The target is a RelE/ParE family toxin from a type II toxin-antitoxin system.

Target sequence: MIRSFANKQTKNVFLGIREKTVPDHLVTRARAKLDRINYAKELRDLNTPTGNRLERLVGVREERYSIRVSRGWRICFTWKDGDALNVDLNNHYK

Starting antibody Fv, numbered sequentially along each chain: VH: QVQLQQSGPELEKPGASVKISCKASGYIFIIYYMNWVKQSHGKSLEWIGLIDPDDDDTSYNQKFRGKATLTVDKSSSTAYMDLLSLTSEDSAVYFCARADLYGESLDYWGSGTPVTVSS VL: DIELTQSPAIMSASPGEKVTMTCSASSSIVNVHWYQQKSGTSPKRWIYDTSNLASGVPGRFSGSGSGNSYSLTISSVEAEDDATYYCQQDYKAPLTFGSGTKVEIK

Folding the sequences together gives this model.
Amino acid sequence: MIRSFANKQTKNVFLGIREKTVPDHLVTRARAKLDRINYAKELRDLNTPTGNRLERLVGVREERYSIRVSRGWRICFTWKDGDALNVDLNNHYK
Amino acid sequence: QVQLQQSGPELEKPGASVKISCKASGYIFIIYYMNWVKQSHGKSLEWIGLIDPDDDDTSYNQKFRGKATLTVDKSSSTAYMDLLSLTSEDSAVYFCARADLYGESLDYWGSGTPVTVSS
Amino acid sequence: DIELTQSPAIMSASPGEKVTMTCSASSSIVNVHWYQQKSGTSPKRWIYDTSNLASGVPGRFSGSGSGNSYSLTISSVEAEDDATYYCQQDYKAPLTFGSGTKVEIK
């Protein structure tokens, strides 16, 4: 279950509030993936769909992961005890 | 209403190549992954791979690497599959199919393109 | 690769009978999806995420299961249910399908 967001942009996309900073064609896909994270019971539930390309982020102390949206957009989150924390929709990956 | 319109039947000789098209309508093409599935005569369904139409990212079943190439034309909302170096083993019906946003259940299927490789 | 074994390969049923078919995975997965294919046509998504009926699917159909064992049940078969039913997994690439269960309605 999502317990926190890294920023207002990510929270607004999840809630269906318009965000100018996220391309409109990506919002539909991004929201579906945020819903998937919210309902996941175990981290391995996010291995599907396979296009998620679930990966653990290196160079961070926390157990932090990302799933792919498109065009370098990803959703990053910390996984702890069945919950997703600090959920961040971003385009830091090219 | 979502439709996936595939190109017509192909009859080819061993060693030839074919390009199968799948024109999408009734939805925003770049939002959904496009999958390709082979159905061998009678029964078996085999996943060939998928393409993300937004950025051309592809994933292939290892069995089809070097056999199939997936591409898209965003401007015409059309997905393509090239089959190379045809053999009789490639005789099948080939489907394009759209993946659901939440998983990889295939929510809409094309009509299928029969490919026959003659001896 | 995750193999899906469907059983039975072929079954006959009379109208009104309850039928159940199974899909067994070679290792534990999260969900299966089911497709109905009638002769000479494309597959149609029938059940997704194990238990959700696709749009337009009659209420006599149901899906259940978890881990490596899943099933599709028709509570009271009708003539229009004469088709082949395929299960599919999307837990691990490559995506894989069962070999199908052909239901023949007498």
């Amino acid at each position: 279950m999502i317990r926190s967001f890294a920023n207002k942009q990510t929270k607004n996309v999840f809630l269906g509030i318009r965000e100018k900073t996220v391309p409109d064609h990506l919002v539909t896909r991004a929201r579906a993936k945020l819903d998937r994270i919210n309902y996941a019971k175990e981290l391995r539930d996010l291995n599907t769909p396979t296009g998620n390309r679930l990966e653990r982020l290196v160079g961070v102390r926390e157990e932090r992961y990302s799933i792919r949206v498109s065009r370098g957009w990803r959703i990053c989150f910390t996984w702890k005890d069945g919950d997703a924390l600090n959920v961040d929709l971003n385009n830091h990956y090219k | 209403q979502v439709q996936l319109q595939q190109s017509g039947p192909e009859l080819e000789k061993p060693g030839a190549s074919v390009k199968i098209s799948c024109k999408a309508s009734g939805y925003i093409f770049i939002i959904y992954y496009m999958n390709w599935v082979k159905q061998s005569h009678g029964k078996s369904l085999e996943w060939i791979g998928l393409i993300d139409p937004d950025d051309d990212d592809t994933s292939y079943n290892q069995k089809f690497r070097g056999k199939a190439t997936l591409t898209v034309d965003k401007s015409s909302s059309t997905a393509y599959m090239d089959l190379l170096s045809l053999t009789s083993e490639d005789s099948a019906v080939y489907f394009c199919a759209r993946a659901d946003l939440y998983g990889e259940s295939l929510d809409y299927w094309g009509s299928g393109t029969p490919v026959t490789v003659s001896s | 690769d995750i193999e899906l074994t469907q059983s039975p390969a072929i079954m006959s049923a009379s109208p009104g009978e309850k039928v159940t078919m199974t899909c067994s995975a070679s290792s534990s997965i999260v969900n299966v999806h089911w497709y109905q294919q009638k002769s000479g046509t494309s597959p149609k998504r029938w059940i997704y995420d194990t238990s959700n009926l696709a749009s337009g699917v009659p209420g006599r159909f149901s899906g259940s299961g978890s881990g490596n064992s899943y099933s599709l049940t028709i509570s009271s078969v009708e003539a229009e249910d004469d088709a082949t039913y395929y299960c599919q997994q999307d837990y691990k690439a490559p995506l894989t399908f069962g070999s199908g269960t052909k239901v023949e309605i007498k």

All structures and binding outcomes here are computational predictions, and none has been measured.

The first design swaps light D90N in CDR-L3, where the aspartate rests against target T48. The predicted effect on binding is strongly positive, and this design becomes the parent. N90 packs on target P49 and forms a backbone hydrogen bond with T50, while heavy E104 gains a salt bridge to target K33. A neutral amide probably suits this uncharged stretch of loop better than a carboxylate.

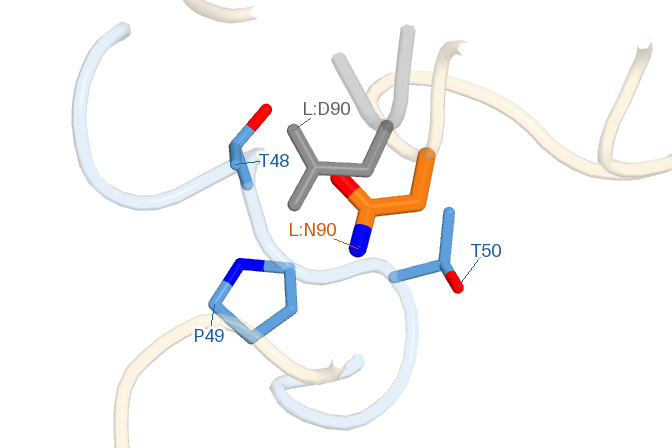
Light D90N beside target T48, P49 and T50, with the old side chain gray, the new one orange and the target's residues blue. Dashes in these pictures mark polar contacts in a single prediction; the text counts only contacts that most of the models share.

The next design pairs heavy D57E with light V30Y. D57, in CDR-H2, forms salt bridges with target R53, R68 and R71; V30, in CDR-L1, contacts target R44 and D45. With these swaps, binding would probably be compromised, so the parent stays. E57 loses R71, and both Y30 and light S28 lose touch with R44. Either larger side chain may fit poorly.

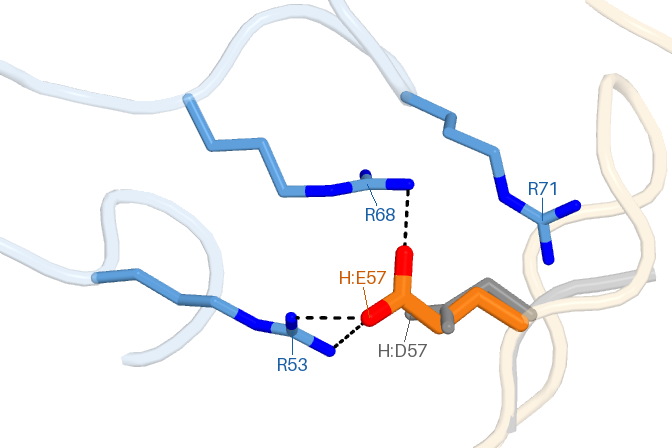
Heavy D57E with target R53, R68 and R71.

Heavy D54M replaces a CDR-H2 aspartate that hydrogen-bonds to target H25. The variant is predicted to engage the target more strongly than the parent, and it is carried forward. M54 lies against target H25, L26 and R29. Covering this helix surface with a flexible, nonpolar side chain seems worth more than the hydrogen bond.

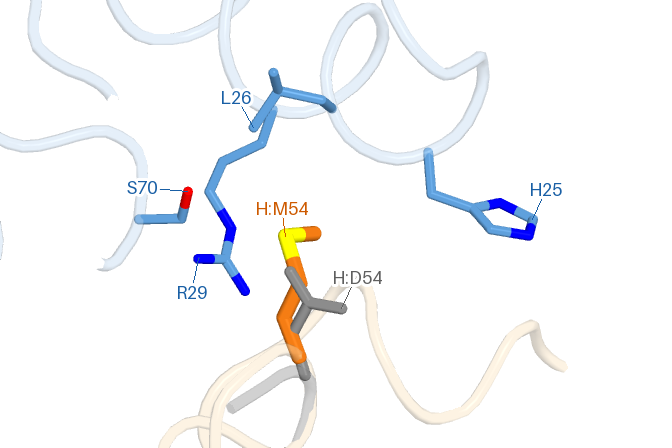
Heavy D54M with target H25, L26, R29 and S70.

Heavy Y33F comes with light L95V. Y33, in CDR-H1, packs on target R29 and hydrogen-bonds to R68; L95, in CDR-L3, touches target T50. The computed effect is positive, and both swaps are kept. F33 still meets R29 without the hydroxyl, and V95 only grazes T50. These reduced contacts do not explain the gain, and neither swap can be credited alone.

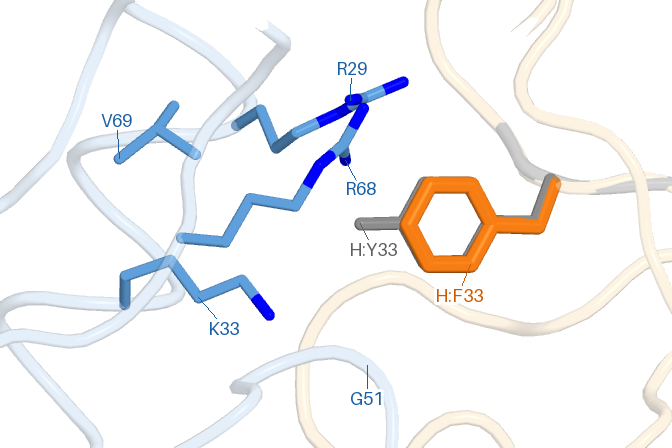
Heavy Y33F with target R29, K33, G51, R68 and V69.

Heavy Y102V changes a CDR-H3 residue that lies against target D35 and R36 and hydrogen-bonds to R36 through its backbone. Binding would probably suffer, and the swap is dropped. V102 merely brushes target A32, R36 and P49, and the hydrogen bond is gone. Valine appears too small to cover the helix as the ring does.

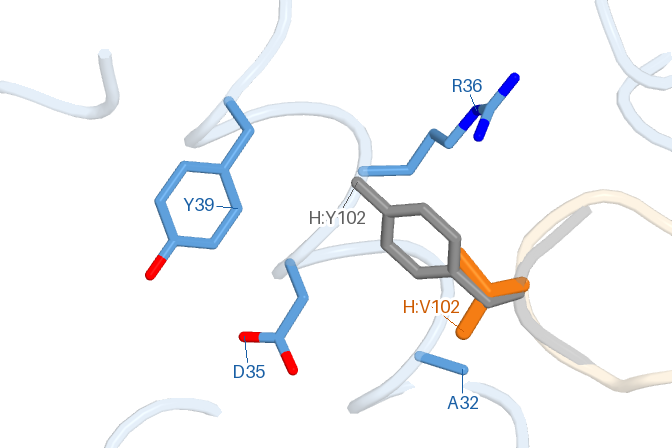
Heavy Y102V with target A32, D35, R36 and Y39.

The next design combines heavy F33N and heavy D56N. F33 packs on target R29, while D56, in CDR-H2, hardly reaches target R71. The variant is modelled to bind less strongly than the parent and is set aside. N33 makes little contact with R29, and N56 remains peripheral. Losing the ring is a plausible cause, though removing a negative charge near the target's arginines may also count.

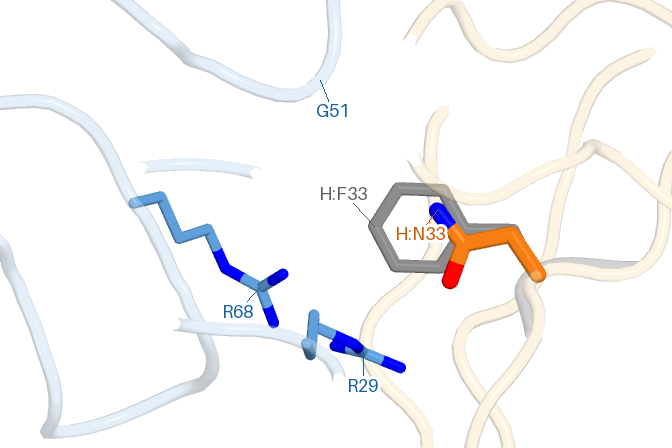
Heavy F33N with target R29, G51 and R68.

Heavy G103A, in CDR-H3, is paired with light N31D, in CDR-L1. G103 only skims target R36 and P49, and N31 skims R36 and T48. The predicted effect is positive, making this the new parent. Both new residues remain marginal contacts, but light D49 gains a salt bridge with target R36. Alanine may steady its loop, or the added negative charge may favor R36; the pair does not separate these possibilities.

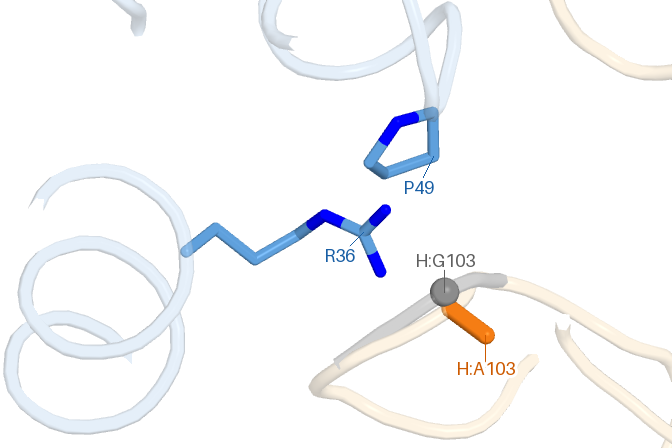
Heavy G103A with target R36 and P49.

Heavy D52Q comes with light V30D. D52, in CDR-H2, forms salt bridges with target R29 and R68, and V30 sits against target R44 and D45. Binding would probably be badly compromised, so neither is kept. No reliable pose emerges from which to read contacts. Glutamine cannot form those salt bridges, and D30 could be repelled by target D45, so either might contribute.

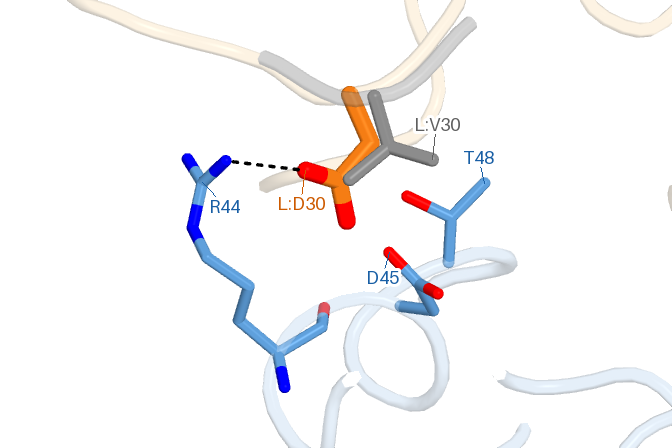
Light V30D with target R44, D45 and T48.

The next design swaps heavy M54D and light A93V. M54 contacts target H25 and R29; A93, in CDR-L3, scarcely meets target T50. The variant is expected to bind about as strongly as the parent, which stays. D54 hydrogen-bonds to H25 but gives up R29, while V93 now packs on T50. Since methionine was favored earlier, a gain from valine may be offsetting its loss.

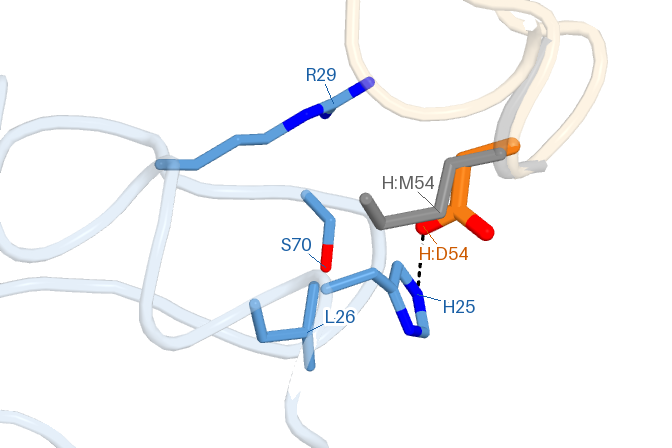
Heavy M54D with target H25, L26, R29 and S70.

Heavy Y102E and light V30T alter the residues lying against target D35 and R36, and target R44 and D45, respectively. The computed effect is negative, and the parent is unchanged. E102 keeps the backbone bond to R36 but trades the ring's packing for a negative charge near D35, a likely penalty. T30 retains R44, loses D45 and hydrogen-bonds to target T48; its share is unclear.

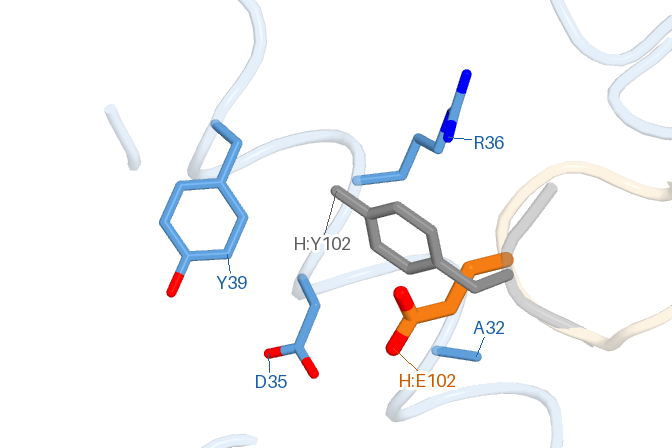
Heavy Y102E with target A32, D35, R36 and Y39.

Heavy I30S is paired with heavy L101Y. I30, in CDR-H1, packs on target H25 and bonds to R29 through its backbone; L101, in CDR-H3, touches target T28. Binding would probably be little changed, and the parent stays. S30 keeps the backbone bond but loses H25, while Y101 spans T28 and A32. The changes may cancel, or both positions may be tolerant.

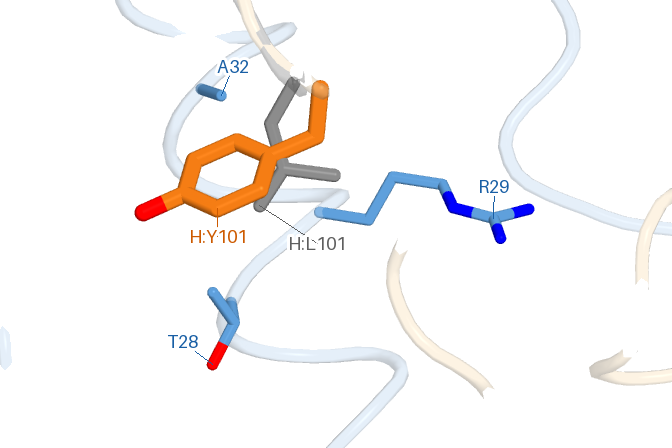
Heavy L101Y with target T28, R29 and A32.

The next design joins heavy F33H, at the ring against target R29, with heavy D57E, at the aspartate bridging target R53, R68 and R71. The variant is predicted to bind less strongly than the parent and is dropped. H33 makes only glancing contact with R29 and R68, and E57 again misses R71. A smaller, more polar ring and a longer acid could each fit less well.

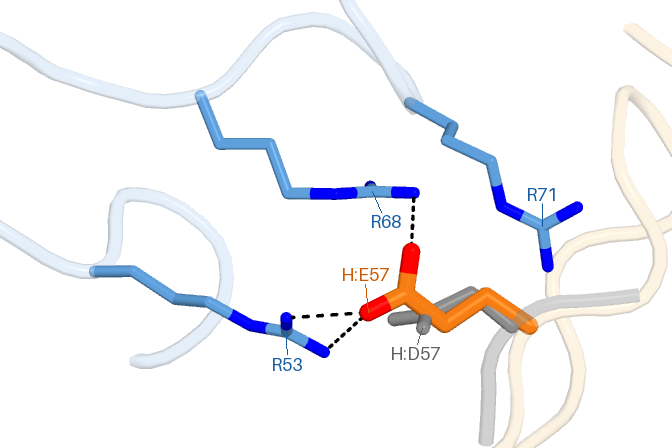
Heavy D57E with target R53, R68 and R71.

Heavy I31L comes with heavy D52Y. I31, in CDR-H1, contacts target H25 and T28 and bonds to R29 through its backbone; D52 bridges target R29 and R68. The modelled effect is negative, so neither is retained. L31 preserves its contacts. Y52 packs on R29 and S70 without either salt bridge, and heavy D55 loses its own bridge to R68, making the tyrosine the likelier cause.

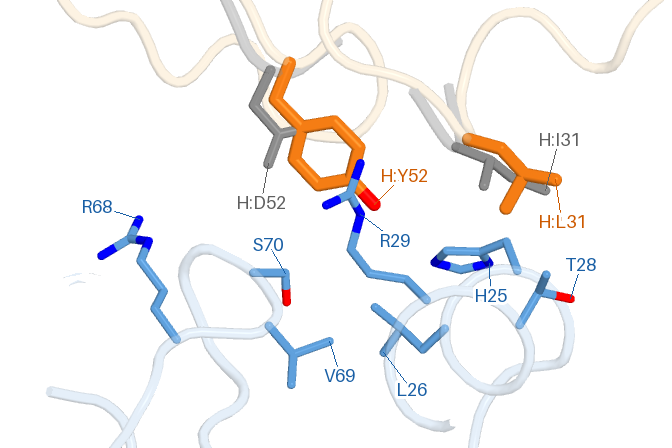
Heavy I31L and D52Y with target H25, L26, T28, R29, R68, V69 and S70.

Heavy D52K, on its own, reverses the charge that pairs with target R29 and R68. Binding would probably be severely weakened, and the parent stays. The prediction settles on no trustworthy pose. Lysine presumably replaces attraction to the arginines with repulsion.

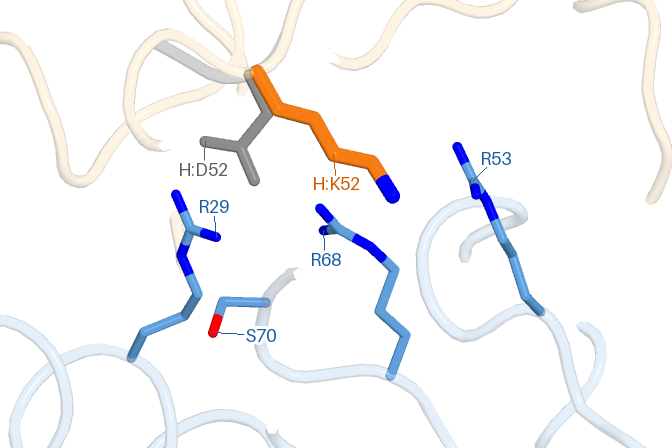
Heavy D52K laid onto the parent's pose, with target R29, R53, R68 and S70.

Heavy M54D and light N90D restore two starting residues. M54 packs on target H25 and R29; N90 packs on target P49 and bonds to the T50 backbone. The variant is predicted to bind far less strongly than the parent and is dropped. D54 keeps only a hydrogen bond to H25. D90 adds hydrogen bonds to T50, so its contacts do not explain the drop, but shielding its charge from water may be costly. Both swaps undo earlier gains.

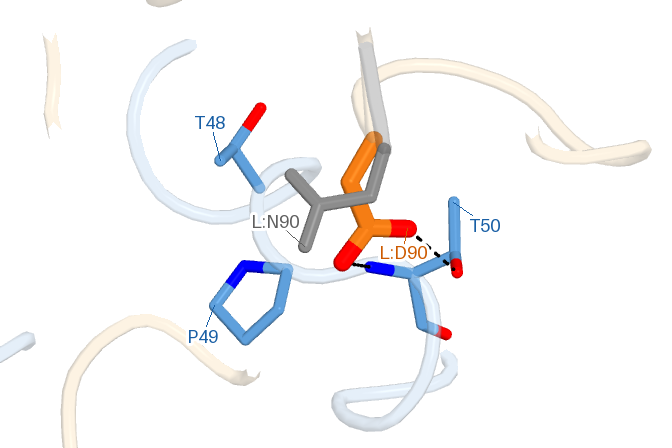
Light N90D with target T48, P49 and T50.

The best design overall carries heavy Y33F, D54M and G103A with light N31D, D90N and L95V. It is predicted to bind far better than the start, with a confidently modelled interface.

Final sequence: VH: QVQLQQSGPELEKPGASVKISCKASGYIFIIYFMNWVKQSHGKSLEWIGLIDPMDDDTSYNQKFRGKATLTVDKSSSTAYMDLLSLTSEDSAVYFCARADLYAESLDYWGSGTPVTVSS VL: DIELTQSPAIMSASPGEKVTMTCSASSSIVDVHWYQQKSGTSPKRWIYDTSNLASGVPGRFSGSGSGNSYSLTISSVEAEDDATYYCQQNYKAPVTFGSGTKVEIK

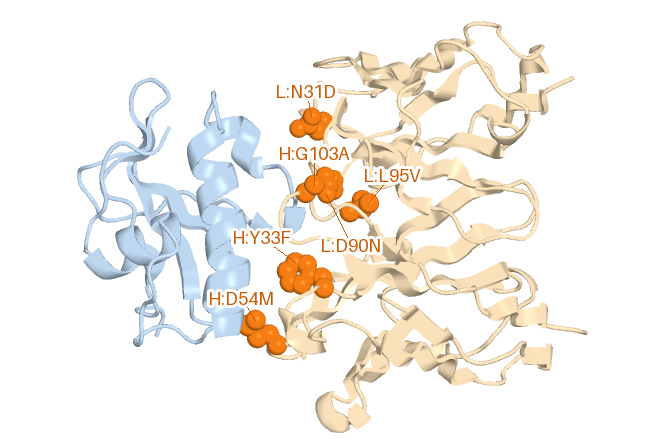
The final complex, with the target pale blue, the binder pale orange and side chains that differ from the start as orange spheres.

Against this target, the predictions favor acids facing its basic residues. Aspartates at heavy 52, 55 and 57 engage the cluster of target R29, R53, R68 and R71, while heavy E104 pairs with target K33 and light D49 with target R36. Along the target's helix, they favor nonpolar and aromatic cover: heavy I31 on H25 and T28, M54 on H25 and R29, F33 on R29, and Y102 on D35 and R36. Neutral asparagine at light 90 is preferred beside target P49 and T50.

The clearest things to avoid are lysine at heavy 52, aspartate at light 90 and valine at heavy 102. Paired swaps also argue, less firmly, against uncharged residues at heavy 52, glutamate at heavy 57 or 102, asparagine or histidine at heavy 33, and replacing light V30 beside target R44 and D45.